# Side-chain preferences of a minibinder against a GNAT family N-acetyltransferase

Target sequence: MALRPLNSAERALLEHLLSAEFDGAAELRAQLDRTEVVGPWAPGSVSVDLRVDEPGRHTGPSRLAPVGAAVLDEDGEYIGELLLWTDDAGRTLSALEYAWVTDDMPTVLPPVEHIWLV

Starting 68-residue minibinder: MTLAERLIEAFLKYAPSYLKRYIEVVVNNGDDYEGLEKLAGRVLVFVERRISPEDAEKVAREVEELLA

In silico complex, binder last:
């Protein structure tokens, strides 16, 4: 699949997650304008692999950014979680994951208003 | 059984039943060994948070052995 820029829903969620106070958040947020979507994790999935167009070499491991984001439905029920994956020991964005606990895979990202940073 | 199927079976031994679809969807999208290793690692992180520390160690070991 061809690389594409972040769409507006992806951009809004990443901005929201990266507004959390953790070491390296500002550096990751600075990457958003040069972040491209490589592709979905499965057909129809809103979980996507990311690539940052930046010079340099990755020498560090993959890890989760230290931001937790519960997804609630319209009734306030927990339905899943947003996870932000990084490479290079937390320095480079590498995926946005929507992990779900519902019967069906979600095909639409939640609005920011349904997300609780934990 | 394929490697993907073996990985899914290992996860389902320990994971709560409500994670079954998530596990199947994500792991089945690994097209080769490198993809399966990556996606199984991501699934493991999510599964571990929902089971006992003892079971988390067991599933992590089984996954590591399958990927060895």
């Amino acid at each position: 699949m061809a690389l594409r820029p972040l769409n507006s829903a992806e951009r809004a969620l990443l901005e929201h997650l990266l507004s959390a106070e953790f070491d390296g958040a500002a550096e990751l947020r600075a990457q958003l304008d040069r972040t491209e979507v490589v592709g979905p994790w499965a057909p129809g999935s809103v979980s996507v692999d990311l690539r940052v167009d930046e010079p340099g070499r990755h020498t560090g491991p993959s890890r989760l950014a230290p931001v937790g984001a519960a997804v609630l439905d319209e009734d306030g029920e927990y339905i899943g979680e947003l996870l932000l994956w990084t490479d290079d020991a937390g320095r480079t964005l590498s995926a946005l994951e929507y992990a779900w606990v519902t019967d069906d895979m979600p095909t639409v990202l939640p609005p920011v208003e349904h997300i609780w940073l934990v | 059984m394929t490697l993907a199927e073996r990985l899914i079976e290992a996860f389902l031994k320990y994971a709560p039943s409500y994670l079954k679809r998530y596990i199947e969807v994500v792991v089945n999208n690994g097209d080769d060994y490198e993809g399966l290793e990556k996606l199984a690692g991501r699934v493991l992180v999510f599964v571990e948070r929902r089971i006992s520390p003892e079971d988390a160690e067991k599933v992590a070991r089984e996954v590591e052995e399958l990927l060895a």

The site on the target, a GNAT family N-acetyltransferase, spans several strands and their neighboring loops. The strands present acidic D49, E81 and E97 alongside nonpolar L83, W85, A99 and W100, while the loops contribute W41, A42, L64, Y78 and the stretch from V101 to M105. The binder meets this surface with helices 2 and 3.

All structures and binding effects described here are computational predictions, with no experimental measurement behind them. Each step makes one swap in the incumbent, the best design so far, and is judged against it.

## 1. K38->Y

Binder K38, on helix 3, forms a salt bridge with target D49. Its swap to tyrosine is computed to be strongly unfavorable. The variant has no reliably predicted binding pose, so its contacts are unknown, but a bulky neutral ring is probably a poor substitute for a positive charge beside aspartate.

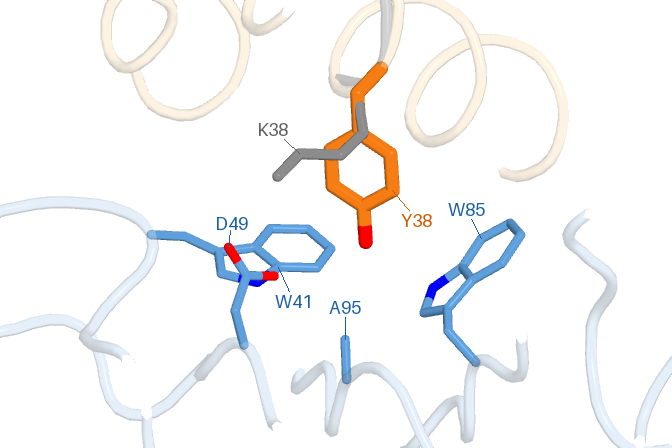
K38->Y laid onto the incumbent's pose, with the old side chain gray, the new one orange, and target W41, D49, W85 and A95 blue. Each close-up shows one of several predicted models, with close polar atoms joined by dashes; the description keeps to bonds found in a majority of the models.

## 2. V25->A

On helix 2, binder V25 rests against target W100. The calculation disfavors trimming it to alanine. A25 still touches W100, and binder R21 gains a hydrogen bond to the backbone of target D103, but the smaller side chain presumably covers less of the tryptophan ring.

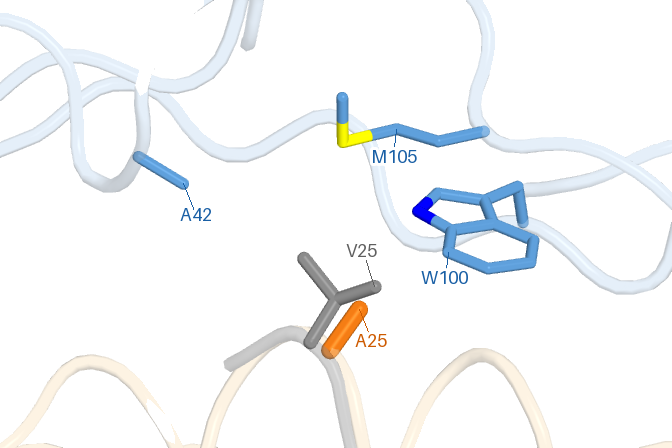
V25->A beside target A42, W100 and M105.

## 3. K38->N

This step replaces binder K38, the partner of target D49, with a small polar asparagine. The swap is strongly disfavored, and the binder cannot be placed with confidence. Since two very different neutral residues fare alike, the lost salt bridge is the likely common cause.

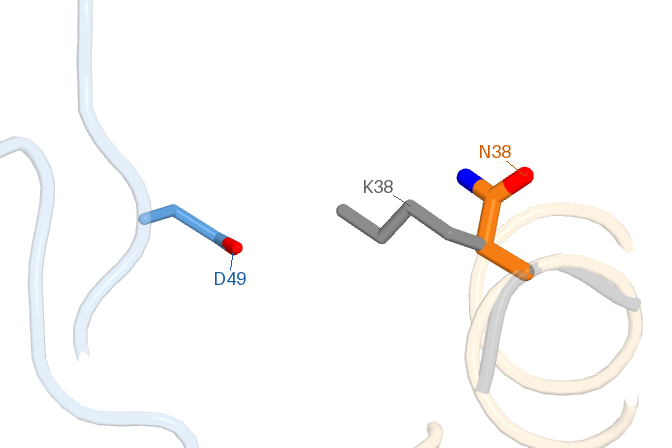
K38->N overlaid on the incumbent's pose near target D49.

## 4. F46->I

Binder F46, on helix 3, lies against target E81, A99 and V101. Isoleucine in its place is computed to be unfavorable. I46 keeps A99 but trades the other partners for target L83 and E97, while binder N29 gains a hydrogen bond to the backbone of target W41. A branched chain may span this patch less well than a flat ring.

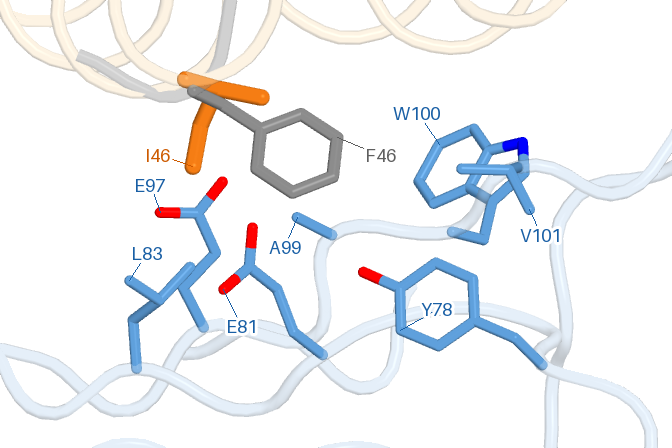
F46->I among target E81, L83, E97, A99 and V101.

## 5. Y18->M

Methionine replaces binder Y18, a helix 2 residue that leans on target V101. The calculation disfavors this by a wide margin and yields no dependable pose. Although methionine is hydrophobic, its flexible chain may not give the loop the firm support of an aromatic ring.

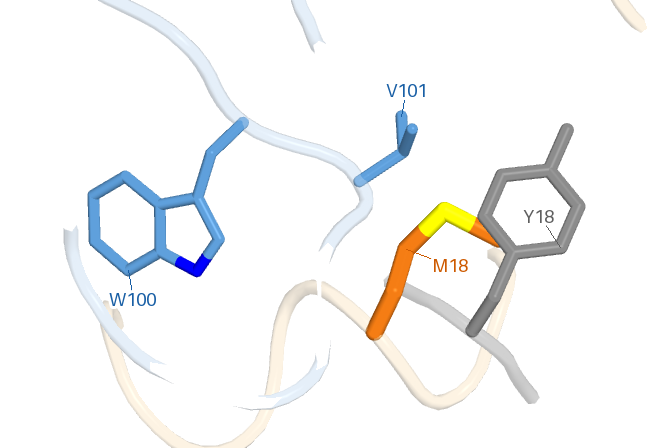
Y18->M laid onto the incumbent's pose beside target W100 and V101.

## 6. F46->N

Here the ring of binder F46, which covers target E81, A99 and V101, gives way to a short amide. The result is computed to be unfavorable. N46 hydrogen-bonds to target E97, and binder Y22 also settles against E97, but these gains apparently do not repay the lost nonpolar packing.

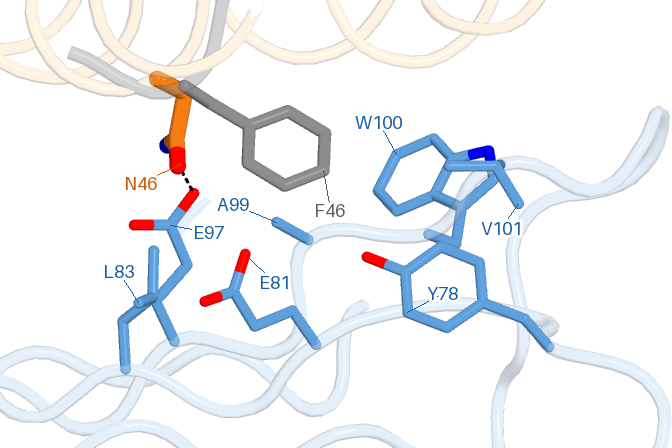
F46->N with target E81, E97, A99 and V101.

## 7. F46->K

Swapping binder F46 for lysine puts a positive charge where the ring meets target E81, A99 and V101. This is strongly disfavored by the calculation. K46 forms a salt bridge with target E97 and lies along L83, E97 and A99, contacts that do not themselves explain the drop. One possibility is the cost of partly burying a charge.

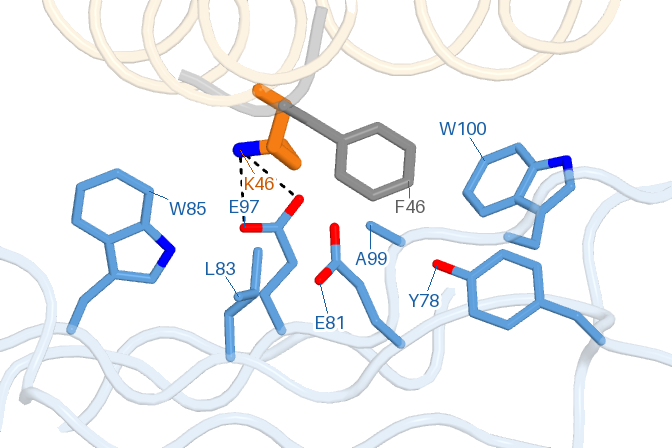
F46->K near target E81, L83, E97 and A99.

## 8. R42->E

Binder R42, on helix 3, packs against target W41 and W85 and forms a salt bridge with target D49. Reversing its charge with glutamate is computed to be highly unfavorable. No trustworthy pose emerges; glutamate would be expected to repel D49 and offer the tryptophans less surface.

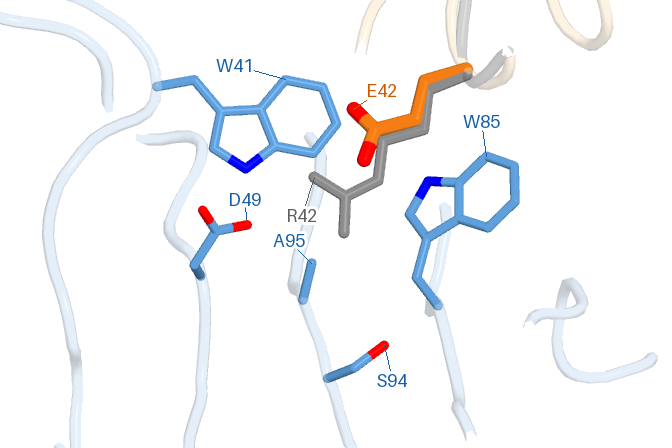
R42->E overlaid on the incumbent's pose among target W41, D49 and W85.

## 9. R50->H

Further along helix 3, binder R50 hydrogen-bonds to target Y78 and forms a salt bridge with target E81. The swap to histidine is favored by the calculation, and the variant becomes the incumbent. H50 gives up the salt bridge but keeps a hydrogen bond to Y78 and now packs against it, while binder F46 gains contact with target L83. A compact ring seems to suit the tyrosine, and the charge may be dispensable because binder R49 also pairs with E81.

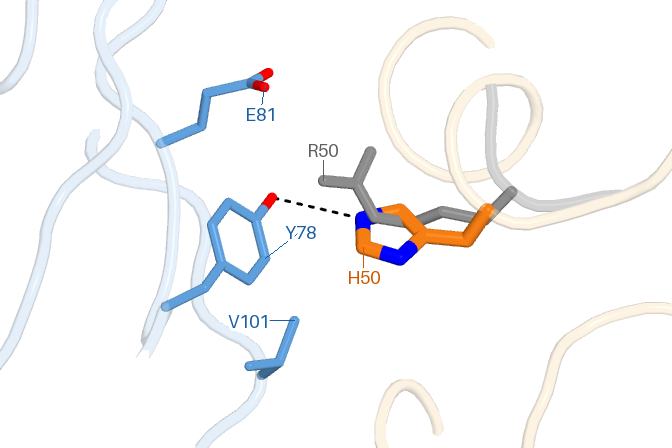
R50->H beside target Y78, E81 and V101.

## 10. F46->M

With H50 in place, binder F46 touches target E81, L83, A99 and V101. Methionine at this position is computed to be unfavorable. M46 retains only E81 and A99, although binder Y22 gains packing against target E97 and binder H50 a hydrogen bond to E81. Losing L83 and V101 plausibly outweighs both additions.

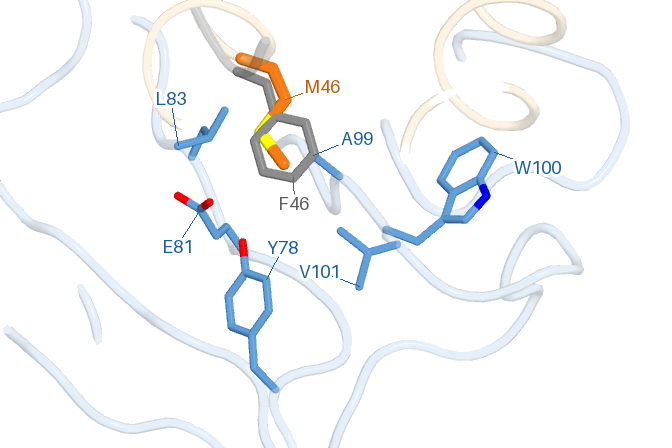
F46->M among target E81, L83, A99 and V101.

## 11. R42->E

Glutamate again replaces binder R42, the partner of target W41, W85 and D49, now in the design carrying H50. The calculation strongly disfavors it, and the pose is once more uncertain. The histidine apparently does not make up for an acid placed beside D49.

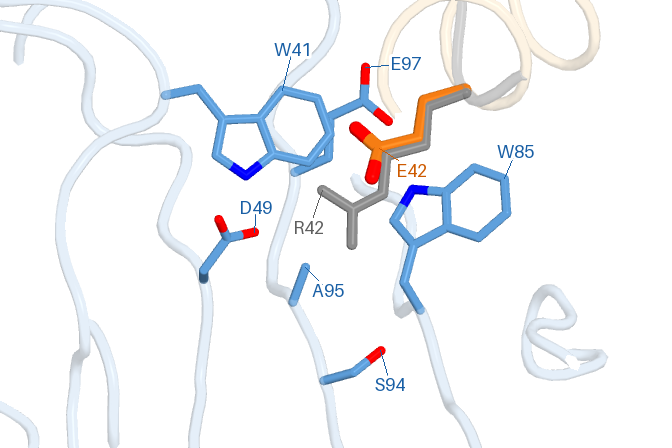
R42->E laid onto the H50 incumbent's pose near target W41, D49, W85 and E97.

## 12. V45->L

Binder V45, on helix 3, sits against target W85, and leucine enlarges it by one carbon. The swap is computed to be strongly unfavorable. L45 keeps W85 and also reaches target L64, so the contacts offer no clear explanation. The larger side chain may crowd a closely fitted part of the interface.

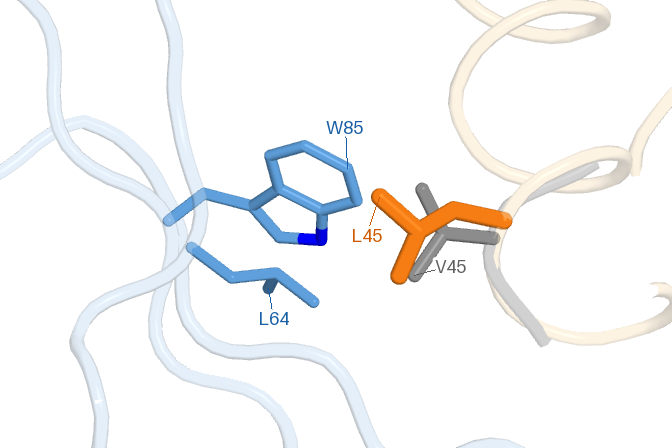
V45->L with target L64 and W85.

## 13. R42->L

This step puts nonpolar leucine where binder R42 engages target W41, W85 and D49. It is heavily disfavored by the calculation. L42 still touches both tryptophans, but the salt bridge is gone and binder L39 loses its contact with W41. Hydrophobic contact alone appears insufficient here.

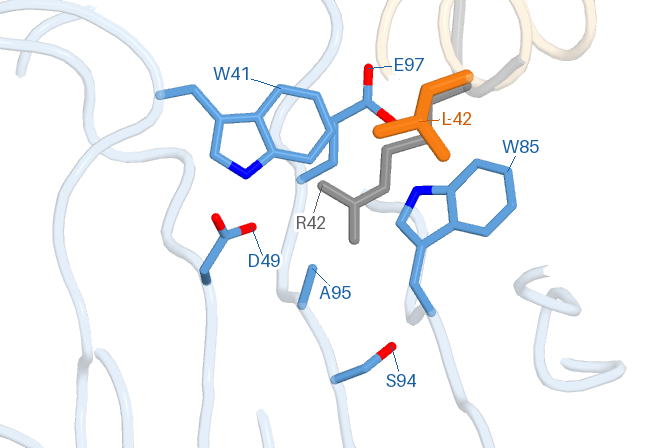
R42->L among target W41, D49 and W85.

## 14. R42->I

Isoleucine, which branches nearer the backbone than leucine, now replaces binder R42 beside target W41, W85 and D49. The change is computed to be very unfavorable, leaving the binding pose unresolved. Taken with glutamate and leucine, it suggests that this position depends on arginine's positive charge, its reach, or both.

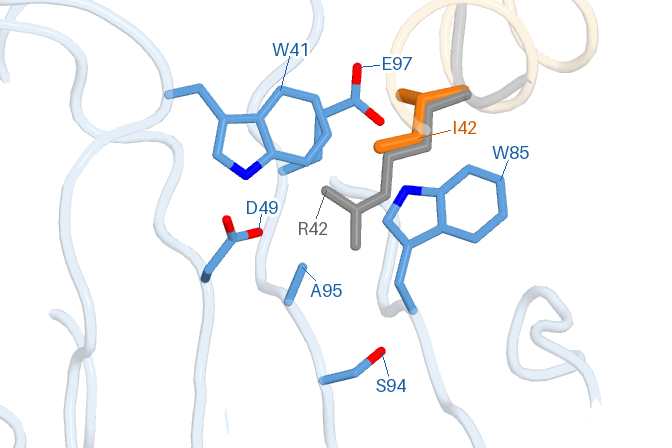
R42->I overlaid on the incumbent's pose beside target W41, D49 and W85.

## 15. R49->Q

Binder R49, on helix 3, forms a salt bridge with target E81. Its swap to glutamine is computed to be about neutral, and the incumbent keeps arginine. Q49 only grazes target L64, E81 and L83, which implies that this salt bridge contributes much less than those to target D49.

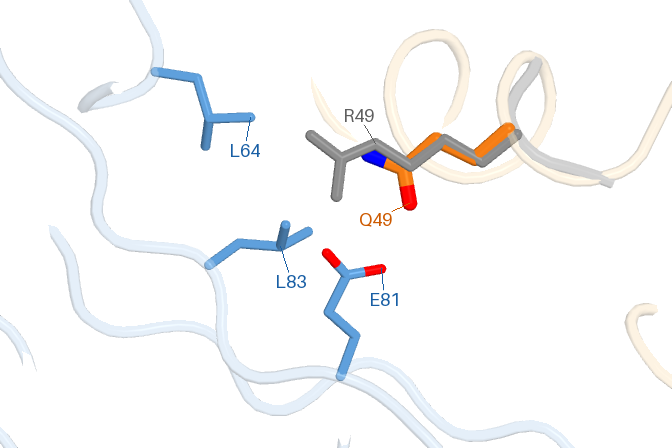
R49->Q near target L64, E81 and L83.

## 16. Y22->R

On helix 2, binder Y22 hydrogen-bonds to target E97 and lies against target A99 and W100. Arginine here is strongly disfavored, with no reliable placement of the binder. Although arginine could in principle pair with E97, it probably cannot reproduce a rigid ring that both packs and positions a hydroxyl.

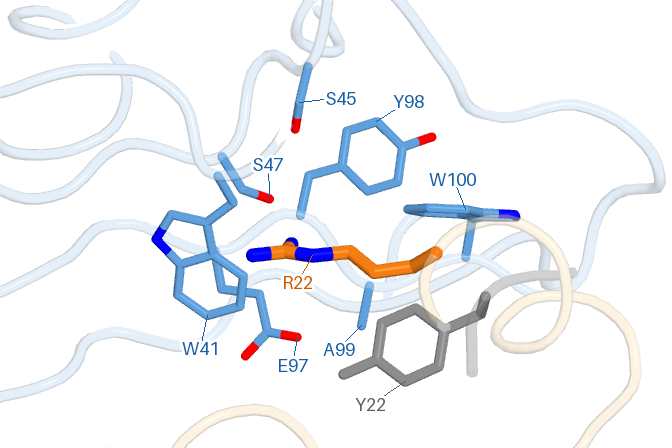
Y22->R laid onto the incumbent's pose near target W41, E97, A99 and W100.

## 17. R21->S

Binder R21, also on helix 2, makes only glancing contact with target W100 and D103. Shortening it to serine is computed to be favorable, and S21 joins H50 in the incumbent. The serine hydrogen-bonds to W100 and to the backbone of D103, and also nestles against D103. Binder V26 gains contact with W100, suggesting that the small polar residue lets the helix fit more snugly.

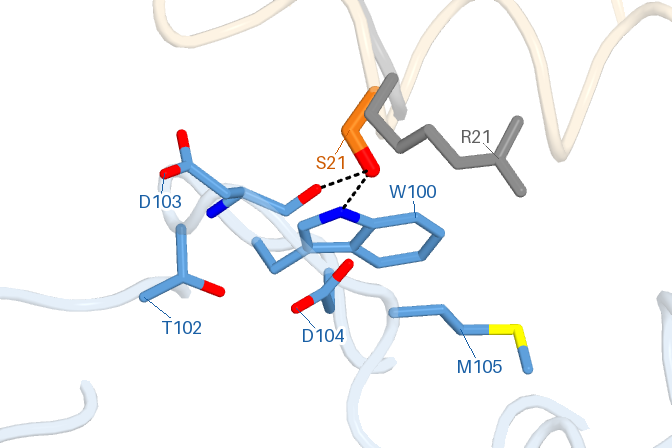
R21->S beside target W100, T102, D103, D104 and M105.

## 18. R42->E

With both S21 and H50 present, glutamate is tested at binder R42, which still contacts target W41, W85 and D49. The calculation strongly disfavors the swap and cannot settle on a pose. The added hydrogen bonds on helix 2 seem unable to offset the charge reversal.

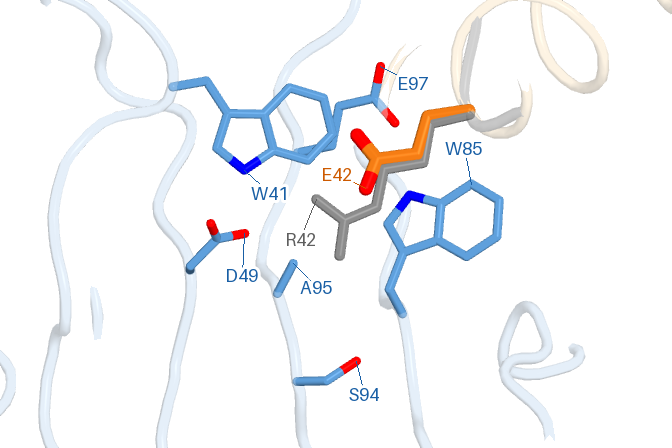
R42->E overlaid on the incumbent's pose with target W41, D49, W85 and E97.

## 19. N29->A

Binder N29, on helix 2, touches target W41 and A42. The swap to alanine is favored by the calculation and is carried forward. A29 retains only the contact with A42, so the contacts do not account for the gain. Alanine's greater helix propensity may help, as may removing a polar amide from a largely nonpolar spot.

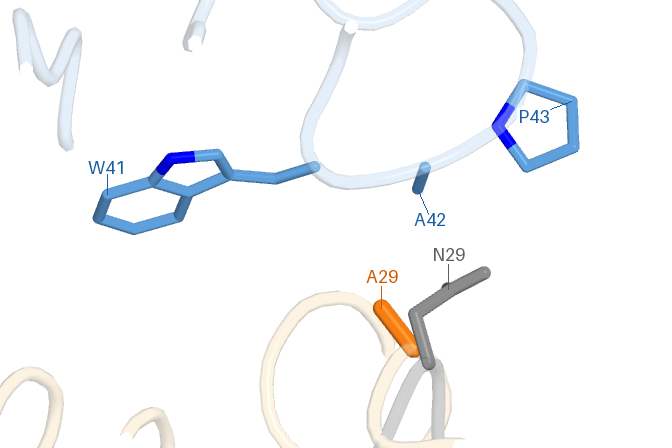
N29->A next to target W41, A42 and P43.

## The resulting design and what the target prefers

The best design overall combines R50->H, R21->S and N29->A: MTLAERLIEAFLKYAPSYLKSYIEVVVNAGDDYEGLEKLAGRVLVFVERHISPEDAEKVAREVEELLA

The calculation strongly favors it over the starting design, and its interface is predicted with confidence.

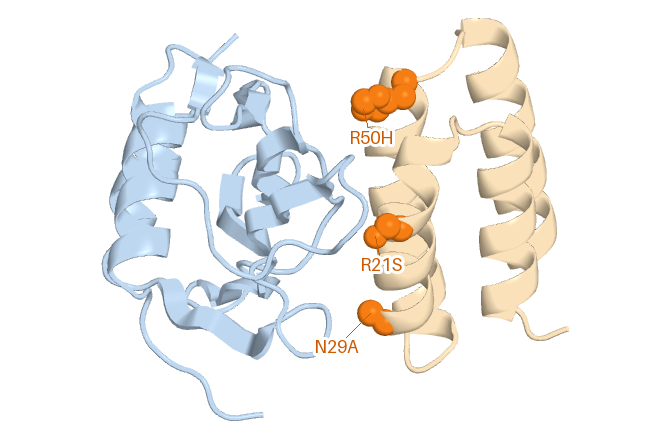
The whole final complex, with the target pale blue, the binder pale orange and the side chains that differ from the start as orange spheres.

On binder helix 3, the predictions favor long, positive side chains at K38 and R42, both facing target D49, with R42 also lying against target W41 and W85. They prefer compact valine to leucine at binder position 45, phenylalanine at 46 across target L83, A99 and V101, and histidine at 50 against target Y78. Binder position 49 accepts either arginine or glutamine.

On binder helix 2, the predictions favor tyrosine at 18 against target V101, tyrosine at 22 for target E97, A99 and W100, and valine over alanine at 25 against W100. Small residues are preferred at two binder positions: a hydrogen-bonding serine at 21, beside target W100 and D103, and alanine at 29, beside target A42.

For predicted binding, the main things to avoid in the binder are removing or reversing the positive charges that face target D49, replacing the aromatic rings at 18, 22 and 46, and enlarging position 45. An added contact or salt bridge is no assurance of improvement, and the calculations appear to reward side chains whose size and shape fit the local surface.